# Designing a minibinder against a Gloeobacter protein

The target is a putative restriction endonuclease domain-containing protein from Gloeobacter.

Target sequence: MATLSTRLFTRQEYHRILAAGILGPDENIELLEGQILSMPPQGPLHAAVVRRLLQALLALGYPLGQLISEQPIALEDNSEPVPDVFLVEPDPAGLDYEDGHPTAERVLLVAEVSASTLNLDLSTKARAYARAGIPVYWVIDVEAARLFEHTQPTAGVYQSVVLHDRAATVSLPNGAGLEVGQLFRR

Starting binder: SFENDRTEHYPIDLEGDREVTILIIIDEDGDRDIYVILLRNGRLVGVLALDADGDIDFEGEDANERQREFQEEFPDLREIILEEIDRIQ

The two are predicted to dock like this:
């Protein structure tokens, strides 16, 4: 009886496979801990929550030059996820990263908006972000209207995971409070 | 840059809207890397790599979970891959 398993891929090998052009442009492909994964298509609820999150962050003092959506981020542990939203330090050159995409050390917060990917976002992605030292990681569960706040990345694990319901307010890196309920209209 | 790579691909259509594609990437020294692209209903299920001898690579930290998923979705996968590789040779 023959069985199969996956070999872990490096980011270089991942890009080599992407450059071969076999995978369609509609595939939402990510590299997570050496695995090449396709993410499910994003639905209207997911898109609405992403949009509300971006609007909330803008209203709470983050300019667009610090808010990134739908771009991959290279992590050092054979991971290149595509976060729904991530928040970066201001570009020190004042050019909104015209000269190069922000590196992981520039990232203040990553948010994943989860509809059908909750288990992946709470397991594999959380490990990848923690290993990269991302100081704040949010998983926003649109089905249950709740937010998992991961902080204190140490030894590849977030040491603090706090579950917030829609009544909660979560602190942002600039000290502002985001009301969780404003992300969910229902 | 991967400008000097050559690629070949060999799709295999299966029942249930599944497709297995053998992807071969050949570098400028003629060395071959062989990958297997798994699709179902037009969506990527996974990517596998063969080792340098063309054998299926069976190692990885999440190997048991991914192995079970692939066996459920593609129960004859190893035989399909090996037959196609023999045919290509």
């Amino acid at each position: 009886m023959a069985t199969l398993s996956t070999r872990l891929f490096t980011r270089q090998e991942y890009h080599r496979i992407l450059a071969a052009g076999i995978l369609g442009p509609d595939e939402n492909i990510e590299l997570l801990e050496g695995q090449i994964l396709s993410m499910p298509p994003q639905g209207p609820l997911h898109a609405a929550v992403v949009r509300r999150l971006l609007q909330a962050l803008l209203a709470l003092g983050y300019p667009l030059g610090q808010l990134i959506s739908e771009q991959p981020i290279a992590l050092e542990d054979n991971s290149e996820p595509v976060p729904d939203v991530f928040l970066v330090e201001p570009d020190p050159a004042g050019l909104d990263y015209e000269d190069g995409h922000p590196t992981a050390e520039r990232v203040l917060l990553v948010a994943e908006v989860s509809a059908s990917t909750l288990n992946l976002d709470l397991s594999t992605k959380a490990r990848a972000y923690a290993r990269a030292g991302i100081p704040v990681y949010w998983v926003i569960d649109v089905e249950a209207a709740r937010l998992f706040e991961h902080t204190q990345p140490t030894a590849g694990v977030y040491q603090s995971v706090v579950l917030h319901d829609r009544a909660a307010t979560v602190s942002l890196p600039n000290g502002a409070g985001l009301e969780v309920g404003q992300l969910f209209r229902r | 840059s991967f400008e000097n790579d050559r690629t070949e691909h060999y799709p295999i259509d299966l029942e249930g809207d599944r497709e297995v594609t053998i992807l071969i990437i050949i570098d400028e020294d003629g060395d071959r890397d062989i990958y297997v692209i798994l699709l179902r209903n037009g969506r990527l299920v996974g990517v596998l790599a063969l080792d340098a001898d063309g054998d299926i690579d069976f190692e990885g930290e999440d190997a048991n979970e991914r192995q079970r998923e692939f066996q459920e979705e593609f129960p004859d996968l190893r035989e399909i891959i090996l037959e196609e590789i023999d045919r290509i040779q």

All structures and binding effects here are computed, and only experiments could confirm them.

## Round 1: L23->Q and L48->G

Substituting L23->Q and L48->G in the binder is predicted to be severely damaging. Binder L23 originally rests against target A20 and I22, and L48 against target L4 and T6. The variant cannot be placed reliably, perhaps because both hydrophobic contacts suffer.

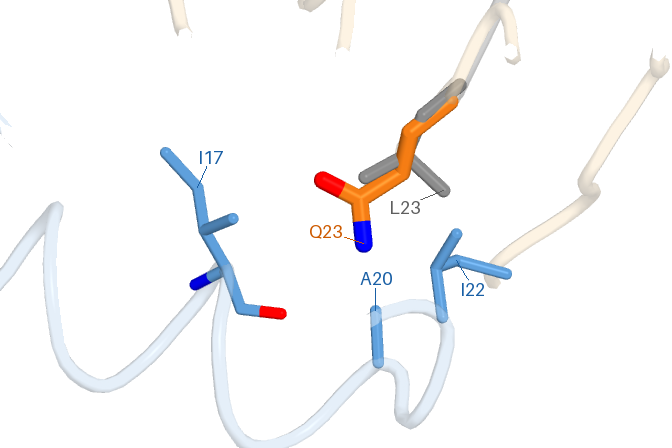
L23->Q laid onto the earlier pose, with the old side chain gray, the new one orange, and target I17, A20 and I22 blue. Dashes in these pictures mark polar contacts in a single prediction; some don't hold up in repeat predictions, and the text doesn't count them.

## Round 2: Y35->E and L77->V

Y35->E with L77->V gives a far poorer predicted binder. The original Y35 covers target F9, E13 and I17 and hydrogen-bonds to E13, while binder L77 meets target L4. No dependable complex emerges. Glutamate may repel target E13, although the two substitutions cannot be separated.

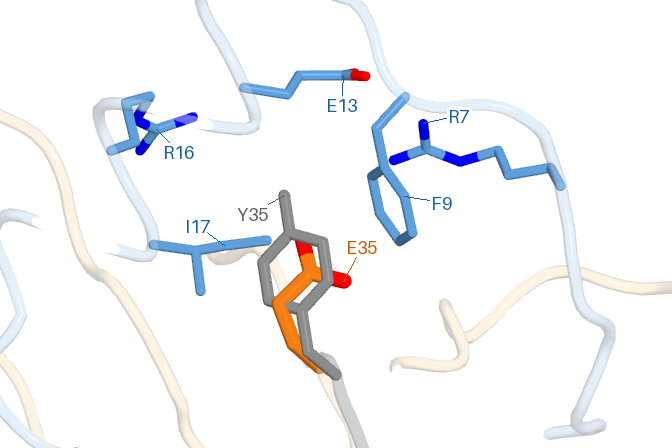
Y35->E with target F9, E13, R16 and I17.

## Round 3: I25->Y and V47->W

I25->Y and V47->W are together predicted to be strongly deleterious. Both keep their target partners, R16 for Y25 and F9 and I36 for W47, which adds a backbone hydrogen bond with target L4. However, binder F2, D5 and T7 lose contacts along the target helix, suggesting that the added bulk disturbs the fit.

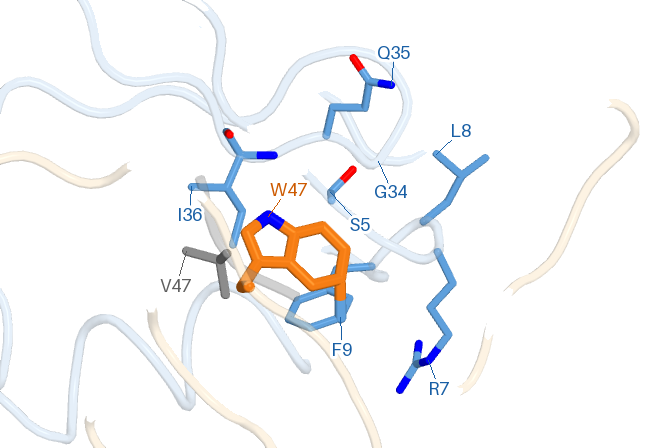
V47->W with target R7, F9 and I36.

## Round 4: E61->Y and L77->W

E61->Y plus L77->W is predicted to be damaging. Y61 newly reaches target T6 and Q35, and W77 stays against target L4. Binder I56, Q67 and R78 lose packing on the target's N-terminal segment, which may outweigh the gains.

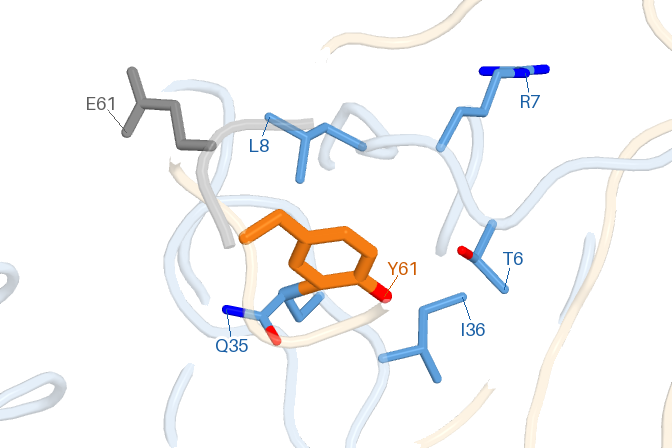
E61->Y with target T6, L8 and Q35.

## Round 5: A49->L and E59->Y

Combining A49->L and E59->Y yields a poorer predicted binder. L49 keeps target R7 but loses F9. Y59 forms a backbone hydrogen bond with target T6, which the glutamate only grazes. The binder shifts, possibly because leucine needs more room than alanine.

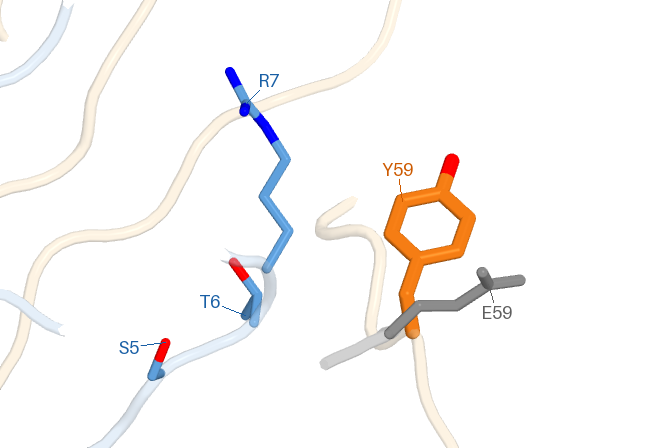
E59->Y with target S5, T6 and R7.

## Round 6: V47->E and D57->M

V47->E with D57->M is predicted to be highly deleterious. In the starting binder, V47 lies against target F9 and I36, and D57 contacts target S5 and R7. The variant's placement is uncertain, but burying a charge against hydrophobic side chains is a plausible cost.

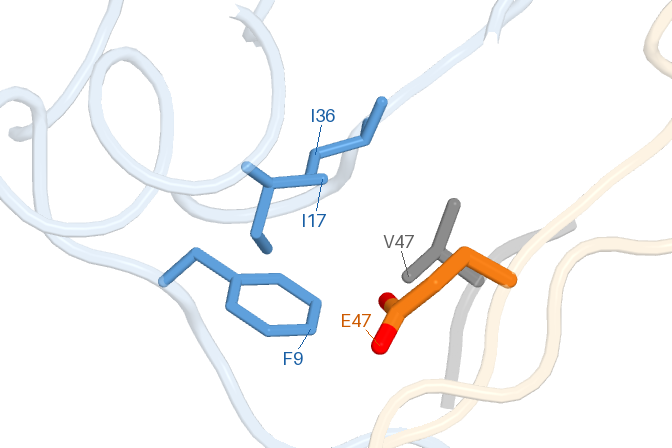
V47->E laid onto the earlier pose, with target F9, I17 and I36.

## Round 7: L44->D and A49->Q

L44->D and A49->Q make a much poorer predicted binder. L44 normally touches target I29 and S38 and has a backbone hydrogen bond to E27, while binder A49 nestles against target R7 and F9. No reliable arrangement is found. Aspartate might repel target E27, and glutamine might be too large.

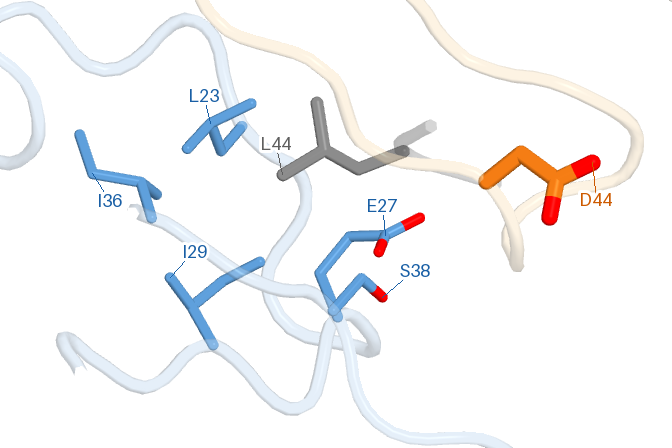
L44->D laid onto the earlier pose, with target E27, I29 and S38.

## Round 8: L44->F and R66->G

The pair L44->F and R66->G is predicted to be deleterious. F44 retains the leucine's contacts and adds target L23 and I36, whereas G66 gives up target T6. Glycine may also destabilize the binder's first helix, so phenylalanine's own effect is unresolved.

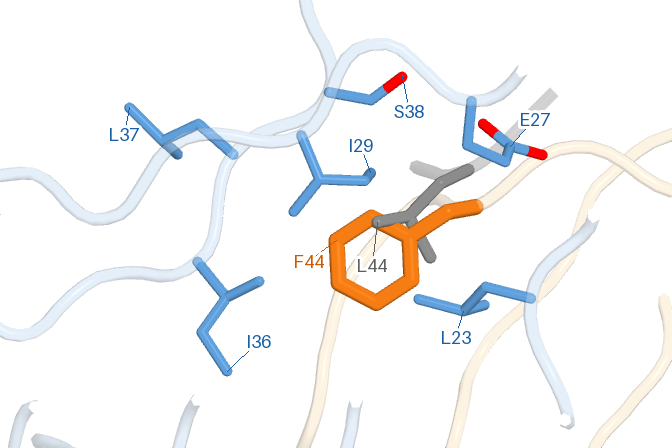
L44->F with target L23, E27, I29, I36 and S38.

## Round 9: L23->M and V47->K

L23->M alongside V47->K is predicted to be very damaging. The replaced residues cover hydrophobic target patches, A20 with I22 and F9 with I36 respectively. The new contacts cannot be modelled with confidence. Taken with round 6, this suggests that neither charge suits binder position 47.

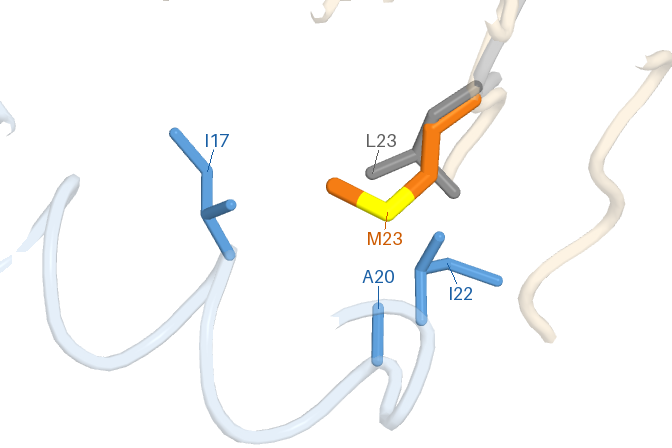
Binder L23->M laid onto the earlier pose, with target I17, A20 and I22.

## Round 10: E59->P

On its own, E59->P is predicted to be neutral. Proline turns a glancing contact with target R7 into packing, but binder D57 loses its backbone hydrogen bond to target S5. Gains and losses may cancel, and the substitution is not kept.

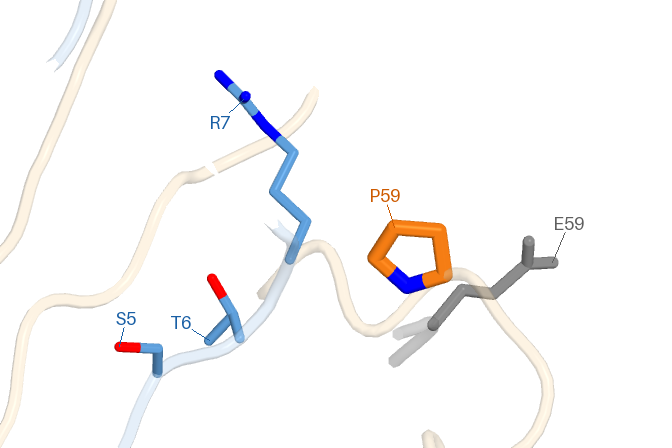
E59->P with target S5, T6 and R7.

## Round 11: D5->S

D5->S is predicted to be tolerated, with little net change. The salt bridge to target R16 disappears and the binder shifts, its V45 and V47 gaining backbone hydrogen bonds with target L4 that may compensate. The starting design remains the current lead.

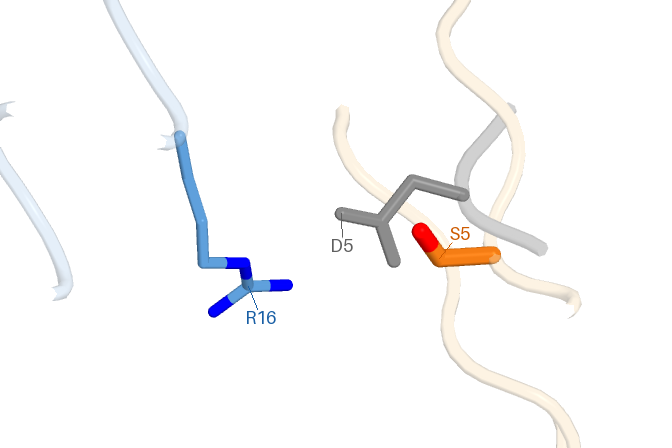
D5->S with target R16.

## Round 12: A49->L and E59->W

With A49->L and E59->W, the design is a poorer predicted binder. Both new residues contact target R7 and gain backbone hydrogen bonds with T6. As in round 5, though, L49 loses target F9 and binder Y35 loses target E13, which may matter more.

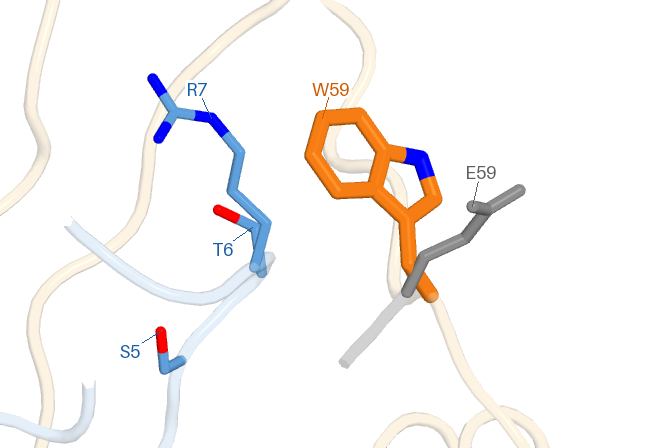
E59->W with target S5, T6 and R7.

## Round 13: L39->R

The single substitution L39->R is predicted to be advantageous. Leucine has no consistent target contact, whereas arginine forms a salt bridge with target E27 and a hydrogen bond to the backbone of target I22. These apparently outweigh losses at binder L44 and D57. This variant becomes the current lead.

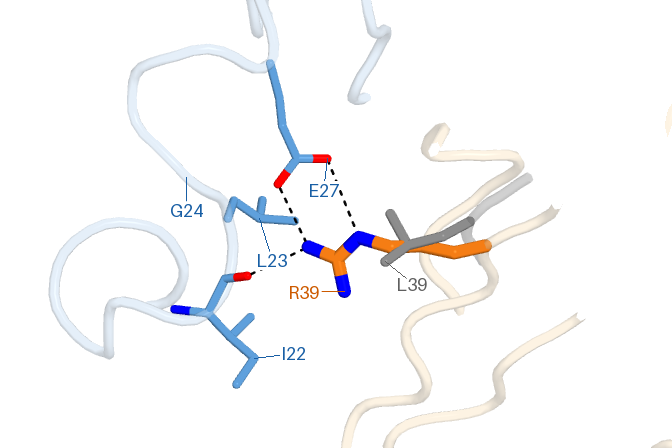
L39->R with target I22, L23, G24 and E27.

## Round 14: E61->L and D62->N

Adding E61->L and D62->N gives a better predicted binder, and both join the current lead. Neither position steadily touches the target before or after. Elsewhere, binder V47 gains target L23, and binder D57 and R66 hydrogen-bond to the backbone of target R7 and T6, respectively. Removing two negative charges may let the loop settle differently, but direct contacts do not explain the result.

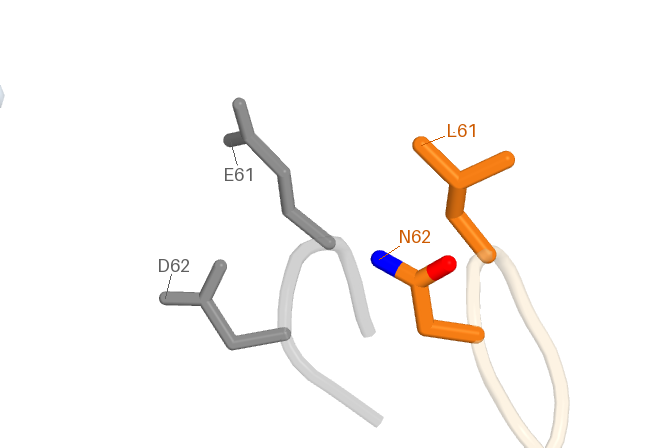
E61->L and D62->N, with the old binder laid onto the new pose and no target residue close enough to draw.

## Round 15: H9->P and E59->P

H9->P with E59->P is predicted to be damaging relative to the current lead. Binder position 9 largely loses target I22, P59 only brushes target T6 and L8, and the binder shifts. Proline lacks a backbone NH and may disrupt the first strand at position 9.

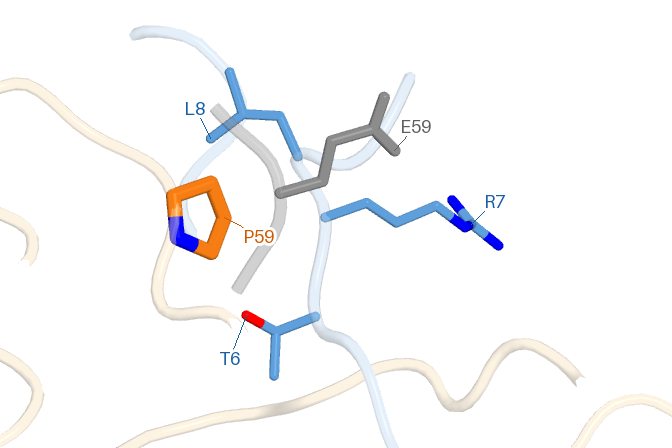
E59->P with target T6, R7 and L8, the old binder laid onto the new pose.

## Round 16: F58->Y

F58->Y is predicted to be deleterious. In the current lead, F58 only skims target S5 and R7. Tyrosine settles against target L4 as the binder moves, and binder R66 loses its hydrogen bond to target T6. The added hydroxyl may favor a less suitable arrangement.

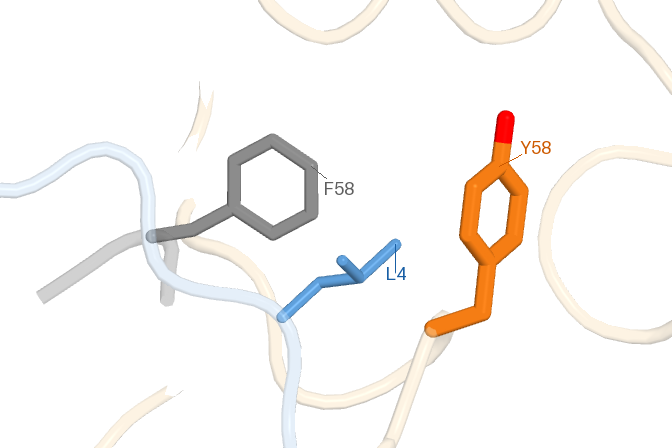
F58->Y with target L4, the old binder laid onto the new pose.

## Round 17: E59->P and I81->V

E59->P with I81->V is predicted to be beneficial, and both are kept. P59 lies against target R7 and F9, binder G60 gains a backbone hydrogen bond with target R7, and binder L61 reaches target L8. Position 81 has no stable target contact either way. Since proline alone is neutral in round 10, the gain may depend on V81 or the substitutions adopted in between.

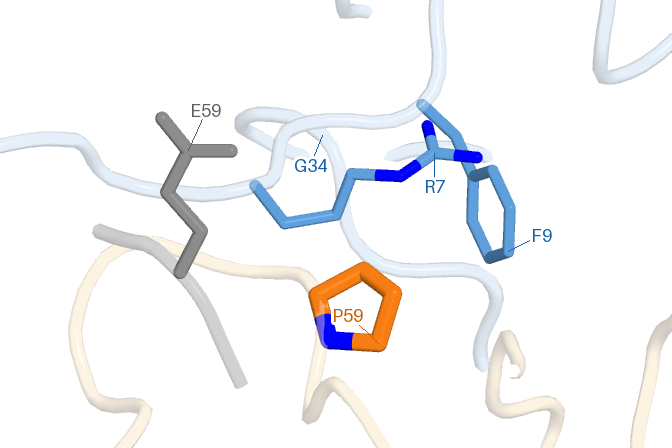
E59->P with target R7, F9 and G34, the old binder laid onto the new pose.

## The final design

The best design carries L39->R, E59->P, E61->L, D62->N and I81->V. It is a far better predicted binder than the start, with a confidently modelled interface.

Final sequence: SFENDRTEHYPIDLEGDREVTILIIIDEDGDRDIYVILRRNGRLVGVLALDADGDIDFPGLNANERQREFQEEFPDLREIVLEEIDRIQ

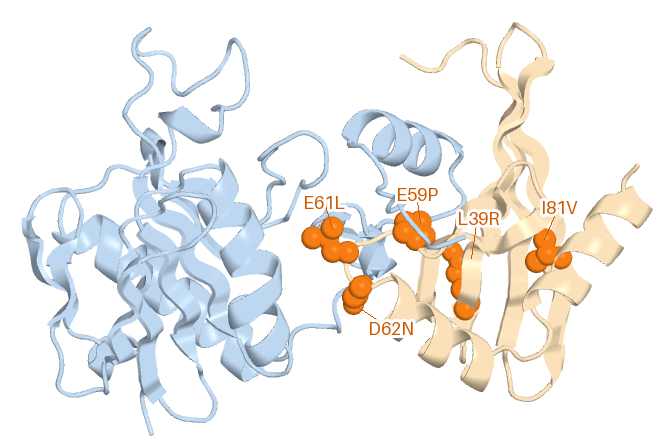
The final complex, with the target pale blue, the binder pale orange and side chains differing from the start as orange spheres.

## What this target wants

The predictions favor a hydrophobic center with modestly sized side chains at binder positions 47 and 49. V47 covers target F9, L23 and I36, while binder A49 and the aromatic Y35 also meet target F9, the tyrosine hydrogen-bonding to target E13. Aliphatic binder residues L23, I25, I37 and L44 extend this surface.

Around it, the favored design places complementary charges: binder R39 opposite target E27, and binder D33 and the replaceable D5 opposite target R16. A less acidic binder loop, with P59, G60 and L61, follows target R7 through F9.

The predictions argue against charge or bulk at binder position 47, larger residues at 49, acids at 35 or 44, proline at 9 and glycine at 48 or 66, though all these lessons come from paired substitutions. Tyrosine at 58 is disfavored on its own.